Engineer: A histidine on one strand of the target sits where both antibody chains meet it. The target is a BMC domain-containing protein from Chlorobiales, and the binder is an antibody Fv.

Target: MSALGIVETKGFVGALEAANAMLKAGNVELVSKEAIGGGYVAVVVKGEQPAVKHAVEAGAIAAQRAGELISAHMLENPHEHLYRLLSKV

Starting design: VH: EVQLVESGGGLVKPGGSLRLSCAASGFNFRDVATHWVRQAPGKGLEWVSSISRLLGLTYYADSVKGRFTISRDNSGNSLFLQMNSLRVEDTAVYYCARHGIDDTGVRDHTVVFNWGQGTLVTVSS VL: QSVLTQTPSASGTPGQRVTISCSGSRSIIGDLNIYWFQQFPGAAPQLLIYRNNERPSGVPARFSGSKSDTSASLAISGLRSEDEAHYYCAALVILENRWVFGGGTKVTVL

The two are predicted to dock like this:
């Protein structure tokens, strides 16, 4: 089961910067970009744990520099049903 | 008006348990990250635990892992800290705090970080 | 031993400028946003500075923040008696989701 990496921003620009940095930093796949309401956006990637860790770190730093990082997380062993809840890109 | 009110502190013997509560008004805990931070008498601030807004992910300081559990009741708009196996070094004022973004002011996307008044936990024989 | 190190005290007379330092590694100070909290005696902390140098609504312009790769600073211009408090720097260690606080600086107004 792949790990999930999540970077949450307030605003689209931060989310775009985070997604770009995540995809450049590691061998990860963009799973979703969720507009959650209130201007909040969650960028979700999947991949092997080391790659996801690098991606989330890079994405979070990029989001901070571009504006509005809210949170950054890694789920090492996400429940299989969580994958069913995520929208496809 | 944003308000956080802690309760549940008191005197307890080592090895005992307490459950702290934090009731919120003026915002929903679902919308913000929330934290417990403690301050031993005459000492500085020490982060204890956090719960994330979106997925409710929980995080703990090494000193409390396995003994403390943070939880959130979104329907009751309350945050909790279950403290088990208490030690003398857990004696502190415990604050709940929220961390988020406020769009309602003159300037967009300001960071907010609001604290409750604190509740005292004393662990003593 | 805090990963963020603050001098324990600073003092000044009314009208003076007081600077508080917060030292740490590049991976903390350089890479992460620094927050400052003000705590009056007997009260809870309050946010004073976020995102290194930004002030929340209601915080006077005489409070300012700055940082380099390994040091962050809080400056209080035009010191007033009501500024007597403890001041804490803080950062969120991103993937650990762990807040770290400096040890605090007590500012005394003479």
């Amino acid at each position: 089961m792949s790990a999930l990496g999540i970077v949450e921003t307030k605003g689209f620009v931060g989310a775009l910067e985070a997604a770009n940095a995540m995809l450049k930093a590691g061998n990860v796949e963009l799973v979703s970009k969720e507009a959650i309401g209130g201007g909040y956006v969650a960028v979700v990637v999947k991949g092997e744990q080391p790659a996801v860790k690098h991606a989330v770190e890079a994405g979070a730093i990029a989001a901070q520099r571009a504006g509005e990082l809210i949170s950054a997380h890694m789920l090492e062993n996400p429940h299989e049903h969580l994958y069913r809840l995520l929208s496809k890109v | 008006e944003v308000q956080l009110v802690e309760s549940g502190g008191g005197l307890v013997k080592p090895g005992g348990s307490l459950r702290l509560s934090c009731a919120a008004s003026g915002f929903n805990f679902r919308d913000v990250a929330t934290h417990w931070v403690r301050q031993a008498p005459g000492k500085g601030l020490e982060w204890v635990s956090s719960i994330s807004r979106l997925l409710g992910l929980t995080y703990y300081a090494d000193s409390v892992k396995g003994r403390f559990t943070i939880s959130r009741d979104n329907s009751g708009n309350s945050l909790f800290l279950q403290m088990n196996s208490l030690r003398v070094e857990d004696t502190a004022v415990y604050y709940c705090a929220r961390h988020g973004i406020d769009d309602t002011g003159v300037r967009d996307h300001t960071v907010v970080f609001n604290w409750g008044q604190g509740t005292l936990v004393t662990v003593s024989s | 031993q805090s990963v963020l190190t603050q001098t324990p005290s600073a003092s000044g007379t009314p009208g003076q400028r007081v600077t508080i330092s917060c030292s740490g590694s590049r991976s903390i100070i350089g890479d992460l946003n620094i927050y400052w909290f003000q705590q009056f005696p007997g009260a809870a902390p309050q946010l004073l500075i976020y995102r290194n140098n930004e002030r929340p609504s209601g915080v006077p312009a005489r409070f300012s923040g700055s940082k380099s790769d390994t040091s962050a600073s809080l400056a209080i211009s035009g010191l007033r008696s009501e500024d007597e408090a403890h001041y804490y720097c803080a950062a969120l260690v991103i993937l650990e989701n762990r807040w770290v606080f400096g040890g605090g600086t007590k500012v005394t107004v003479l």

What surrounds that histidine?

Analyst: It is H73. Binder residues carry H: or L:, target residues have no prefix, and numbering is sequential along each chain, not an antibody scheme. Every structure and outcome here is computed, and none is measured.

H:Y59 hydrogen-bonds to H73, while H:L57 and L:L95 rest against it. Elsewhere on the strands, H:R53 forms a salt bridge with E8, and H:D103 with K10. The light chain also reaches the helix bearing K53 and Q64.

Engineer: The first candidate changes G to A at position H:100 and H to Y at position H:109, both in CDR-H3. What happens?

Analyst: The pair is predicted to be very damaging. H:G100 has no stable contact, while H:H109 lies against K10 and E68. With both changed, the model cannot place the antibody reliably, so it shows no new contacts to explain the loss.

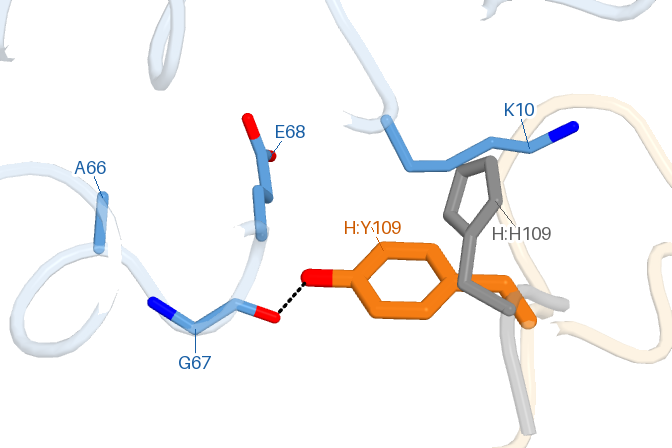
H to Y at position H:109 near K10 and E68, with the old side chain gray, the new one orange and target residues blue. Each close-up shows one of several predicted models, with close polar atoms joined by dashes; the text goes by what most predictions agree on, which may be fewer bonds.

Engineer: And that tyrosine with A to T at position H:33?

Analyst: The calculation disfavors it. H:A33, in CDR-H1, has no regular partner on the target, and threonine adds a branched, polar side chain there. The pose is again uncertain, leaving either change a possible cause.

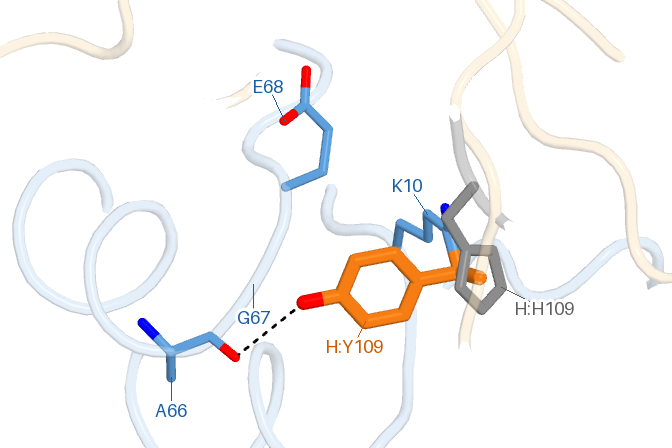
H to Y at position H:109, with K10, G67 and E68.

Engineer: What about H to Y at position H:109, V to I at position H:112 and V to L at position L:93?

Analyst: This candidate underperforms in silico. Neither valine holds the target, and each replacement adds just one carbon. No dependable pose emerges. The tyrosine is common to these losses, but it is never changed alone.

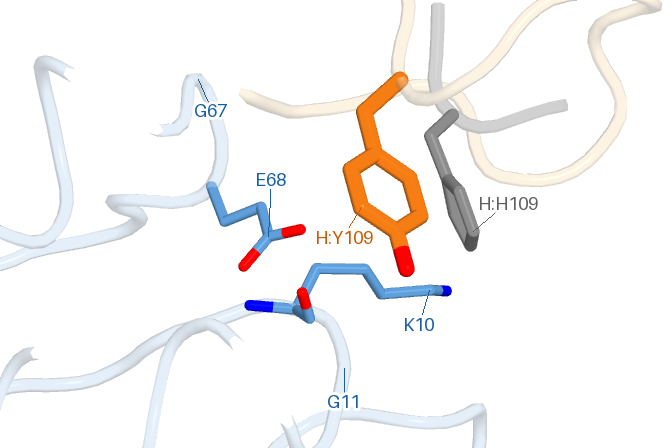
H to Y at position H:109, with K10, G11 and E68.

Engineer: How do R to K at position H:53 and L to E at position L:95 fare?

Analyst: They are much less likely to bind, by the model, which finds no convincing arrangement. H:R53, in CDR-H2, pairs with E8 and leans on Y40. Lysine keeps the charge but lacks the flat guanidinium group. L:L95, in CDR-L3, covers K53, V56, E57 and H73, so glutamate would bring a charge beside nonpolar V56 and acidic E57. Either could hurt.

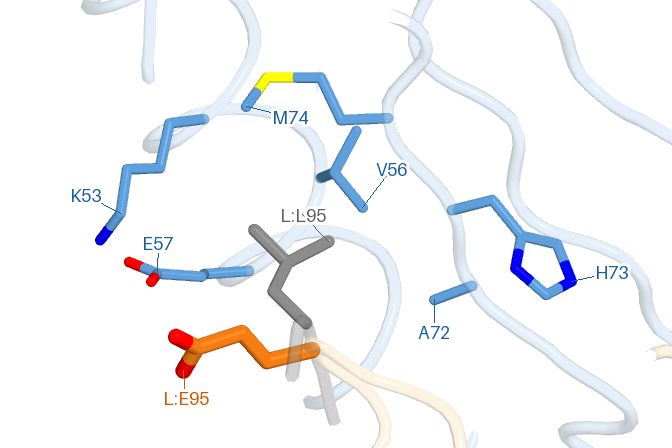
L to E at position L:95, laid onto the earlier design's pose, with K53, V56, E57 and H73.

Engineer: Next are H to N at position H:99 and G to A at position H:100.

Analyst: The calculation strongly favors them, and this becomes the working design. Neither position holds the target before or after, but contacts nearby shift. H:H109 moves from K10 to I70, and H:T110 settles against L69 and I70. H:I101 leaves I70, and L:D31 loses its backbone hydrogen bond to Q64. I infer that CDR-H3 changes shape, perhaps because alanine restricts the backbone more than glycine. That alanine also appears in a losing candidate, so it is no guarantee by itself.

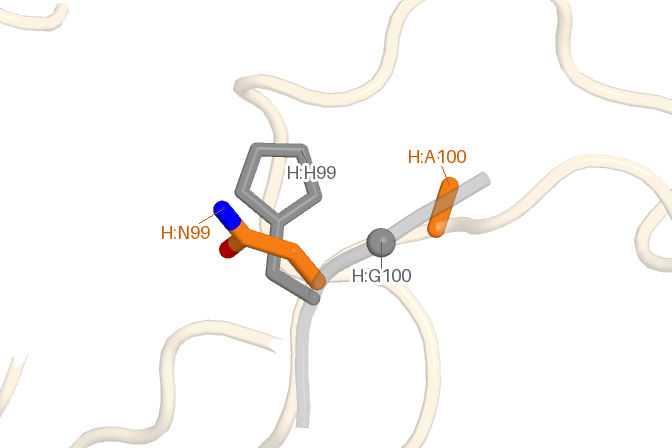
H to N at position H:99 and G to A at position H:100, with no target residue close enough to draw.

Engineer: From there, what about L to E at position H:57 and R to Y at position H:107?

Analyst: They underperform badly in silico. In CDR-H2, H:L57 covers H73 and L75, whereas glutamate keeps only H73. Position H:107 just grazes G67 with either side chain, and H:H109 regains K10. Losing nonpolar cover over L75 is the likelier cost, though the changes come together.

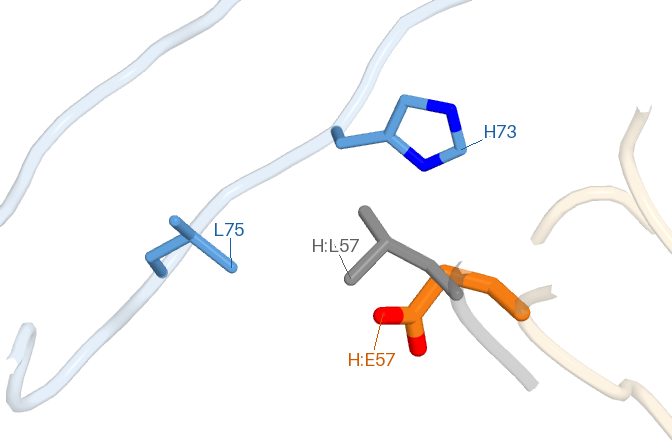
L to E at position H:57, with H73 and L75.

Engineer: And S to D at position H:52, N to Y at position L:33 and L to Y at position L:95?

Analyst: The model predicts heavy damage and settles on no pose. Beforehand, H:S52 brushes H73, L:N33 rests on Q64, and L:L95 lies along K53, V56 and E57. A new charge beside the histidine or bulky rings against the helix may not fit.

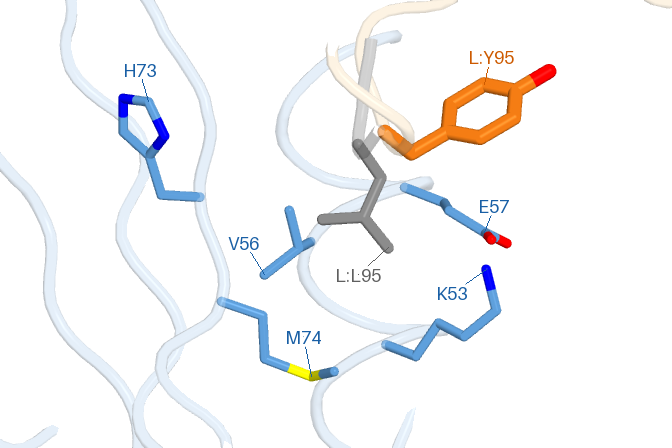
L to Y at position L:95, with K53, V56, E57 and H73.

Engineer: What comes of H to Y at position H:109 with L to R at position L:32?

Analyst: This is predicted to be advantageous, and both changes enter the working design. The histidine touches I70, while tyrosine spans I70 and K10, plausibly laying its larger ring along the lysine's carbon chain. H:T110 lets go of I70, and L:N33 loosens from Q64. Position L:32, in CDR-L1, makes no lasting contact either way. Given the tyrosine's earlier losses, it may need the altered CDR-H3, or the arginine may help indirectly.

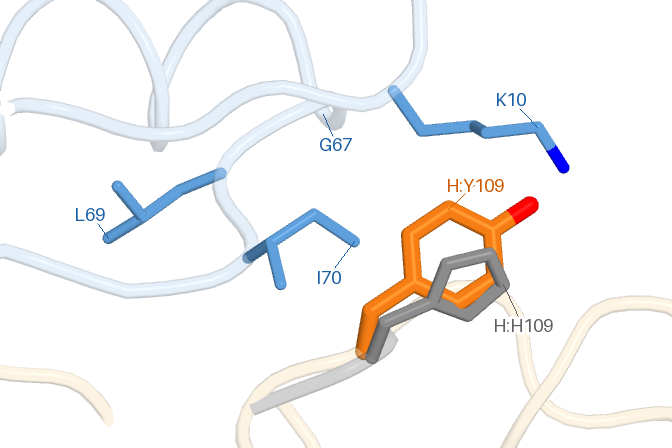
H to Y at position H:109, with K10, L69 and I70.

Engineer: Now D to W at position H:31 and N to S at position L:97?

Analyst: That candidate is less likely to bind, by the model. L:N97 hydrogen-bonds to the backbone of A72, and the shorter serine does not. H:D31 skims Y40, but tryptophan finds no steady partner, and H:L54 leaves E8. Gains elsewhere, including a salt bridge from H:R107 to E68, apparently do not compensate.

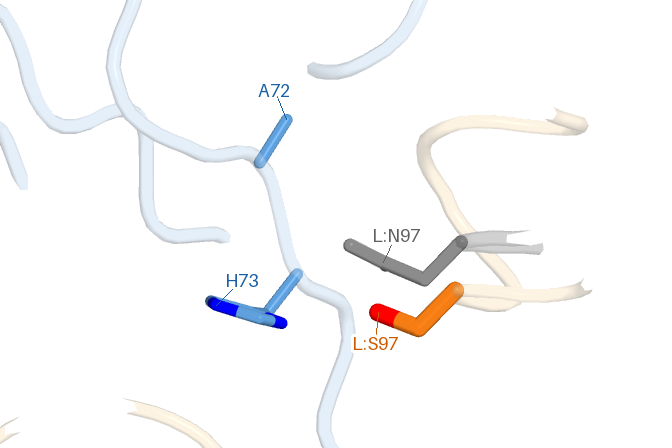
N to S at position L:97, with A72 and H73.

Engineer: How about R to Y at position H:53 and D to E at position H:102?

Analyst: They are strongly disfavored by the calculation, and the placement becomes unreliable. Both original residues form salt bridges in the working design, H:R53 with E8 and H:D102 with K10. Tyrosine cannot supply the positive charge, and glutamate's extra length may misalign the negative one.

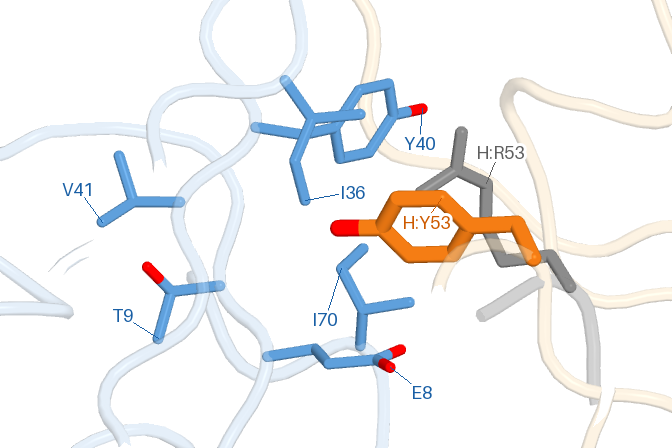
R to Y at position H:53, with E8, I36 and Y40.

Engineer: Take A to Q at position H:33, I to G at position H:101 and V to I at position H:112.

Analyst: The combination outperforms in silico and becomes the working design. Glutamine reaches just far enough to brush S71 and H73, which alanine does not. Positions H:101 and H:112 have no stable target contact before or after. Meanwhile, H:D31 gains a backbone hydrogen bond to Y40, and H:Y109 adds E68. The loops may settle more comfortably, but no single change can take the credit.

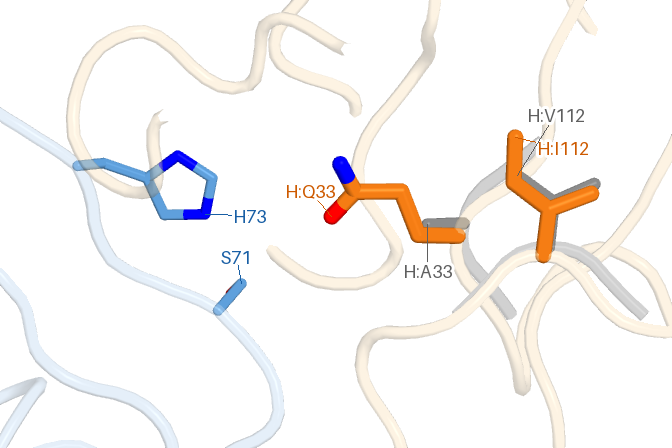
A to Q at position H:33 and V to I at position H:112, with S71 and H73.

Engineer: What of D to N at position H:102 and L to F at position L:95?

Analyst: Together they are predicted to be damaging. Neutral asparagine gives up the K10 salt bridge and only skirts K10 and G38. Phenylalanine keeps the leucine's contacts with K53, V56, E57 and M74, but misses H73. H:Y109 also loses E68. Both the missing charge and the ring's different shape could matter.

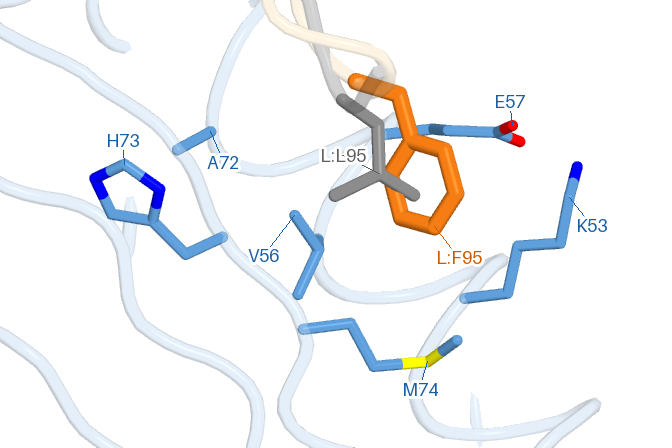
L to F at position L:95, with K53, V56, E57, H73 and M74.

Engineer: And that phenylalanine with R to T at position H:53 and L to D at position H:57?

Analyst: Binding is far less likely, by the model, and no trustworthy pose remains. Threonine is short and uncharged, a poor partner for E8, and aspartate would put a charge where leucine covers H73 and L75. Those added changes probably deepen the loss.

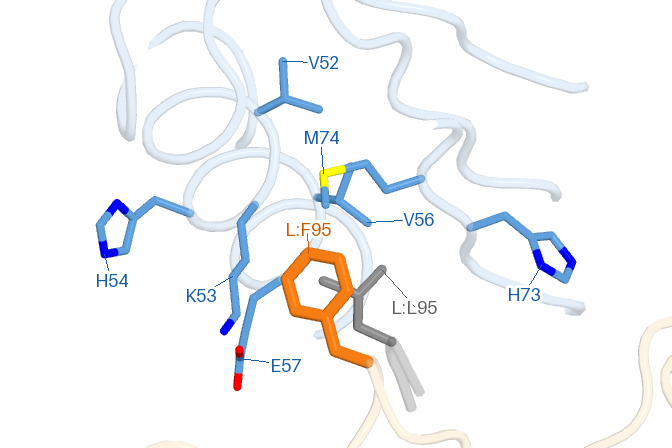
L to F at position L:95, with K53, V56, H73 and M74.

Engineer: What about R to Y at position H:53, N to Y at position L:33 and L to E at position L:95?

Analyst: This set underperforms severely in silico, with the antibody's position unresolved. L:N33 has only a glancing contact with Q64 by now. I suspect the other changes more, since they remove the charge facing E8 and the nonpolar side chain between V56 and M74.

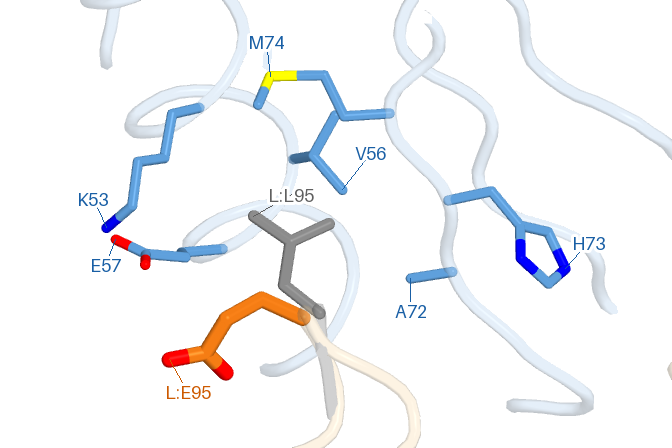
L to E at position L:95, laid onto the earlier design's pose, with V56, E57, H73 and M74.

Engineer: How do D to N at position H:31, Y to W at position H:109 and I to L at position L:94 compare?

Analyst: The calculation disfavors them. The backbone hydrogen bond from H:31 to Y40 fades to a light touch. Tryptophan keeps K10 and I70 but trades E68 for Y40, and leucine keeps L69 but loses A60. The H:D102 salt bridge with K10 also disappears, possibly disturbed by the bigger ring.

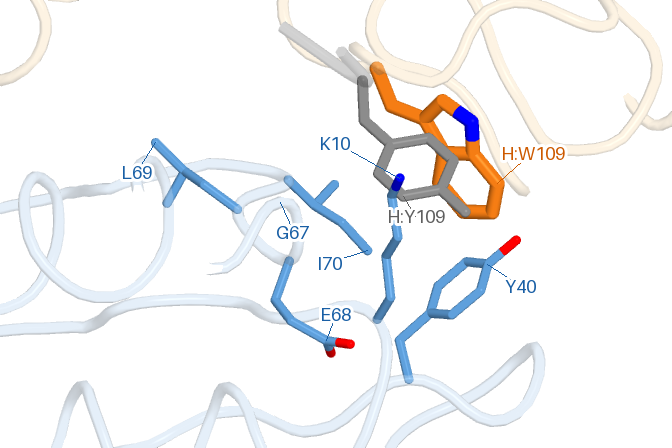
Y to W at position H:109, with K10, Y40, E68 and I70.

Engineer: And S to Q at position H:52 with R to Y at position H:53?

Analyst: They are predicted to be highly damaging. Glutamine sits more fully against H73 than serine does, and H:L54 gains I36. Tyrosine, however, hardly reaches E8 and loses the arginine's contact with Y40. The missing salt bridge probably outweighs the added packing.

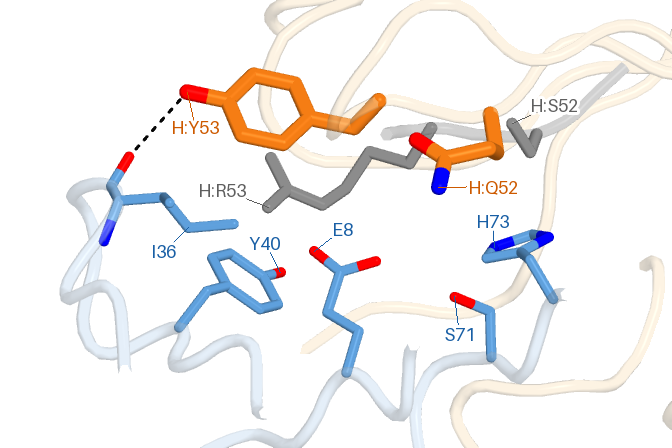
R to Y at position H:53 and S to Q at position H:52, with E8, Y40 and H73.

Engineer: Which design comes out best overall?

Analyst: The working design, which carries H:Q33, H:N99, H:A100, H:G101, H:Y109, H:I112 and L:R32. The calculation favors it far above the start and is confident in its interface.

Final design: VH: EVQLVESGGGLVKPGGSLRLSCAASGFNFRDVQTHWVRQAPGKGLEWVSSISRLLGLTYYADSVKGRFTISRDNSGNSLFLQMNSLRVEDTAVYYCARNAGDDTGVRDYTVIFNWGQGTLVTVSS VL: QSVLTQTPSASGTPGQRVTISCSGSRSIIGDRNIYWFQQFPGAAPQLLIYRNNERPSGVPARFSGSKSDTSASLAISGLRSEDEAHYYCAALVILENRWVFGGGTKVTVL

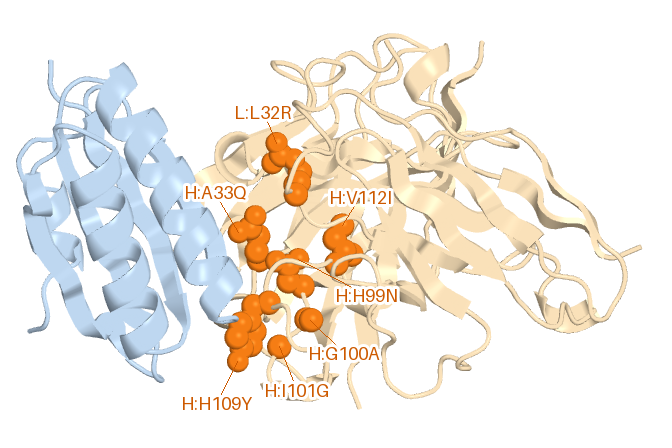
The whole final complex, with the target pale blue, the binder pale orange and side chains that differ from the start as orange spheres.

Engineer: So what does this target want from a binder?

Analyst: The predictions favor complementary charges on the strands, with arginine at H:53 facing E8 and aspartate at H:102 facing K10. Around H73, they favor leucine at H:57 to cover L75 and leucine at L:95 to bridge helix and strand. H:Y59 keeps its hydrogen bond to H73, though it is never varied, and asparagine at L:97 reaches the A72 backbone. Tyrosine at H:109 suits K10, E68 and I70 in the altered CDR-H3, where changes away from the contact surface also appear to matter.

They disfavor candidates that replace H:R53, put acids at H:57 or L:95, put rings at L:95, or alter H:D102. Every candidate combines changes, so these preferences are inferences about each position.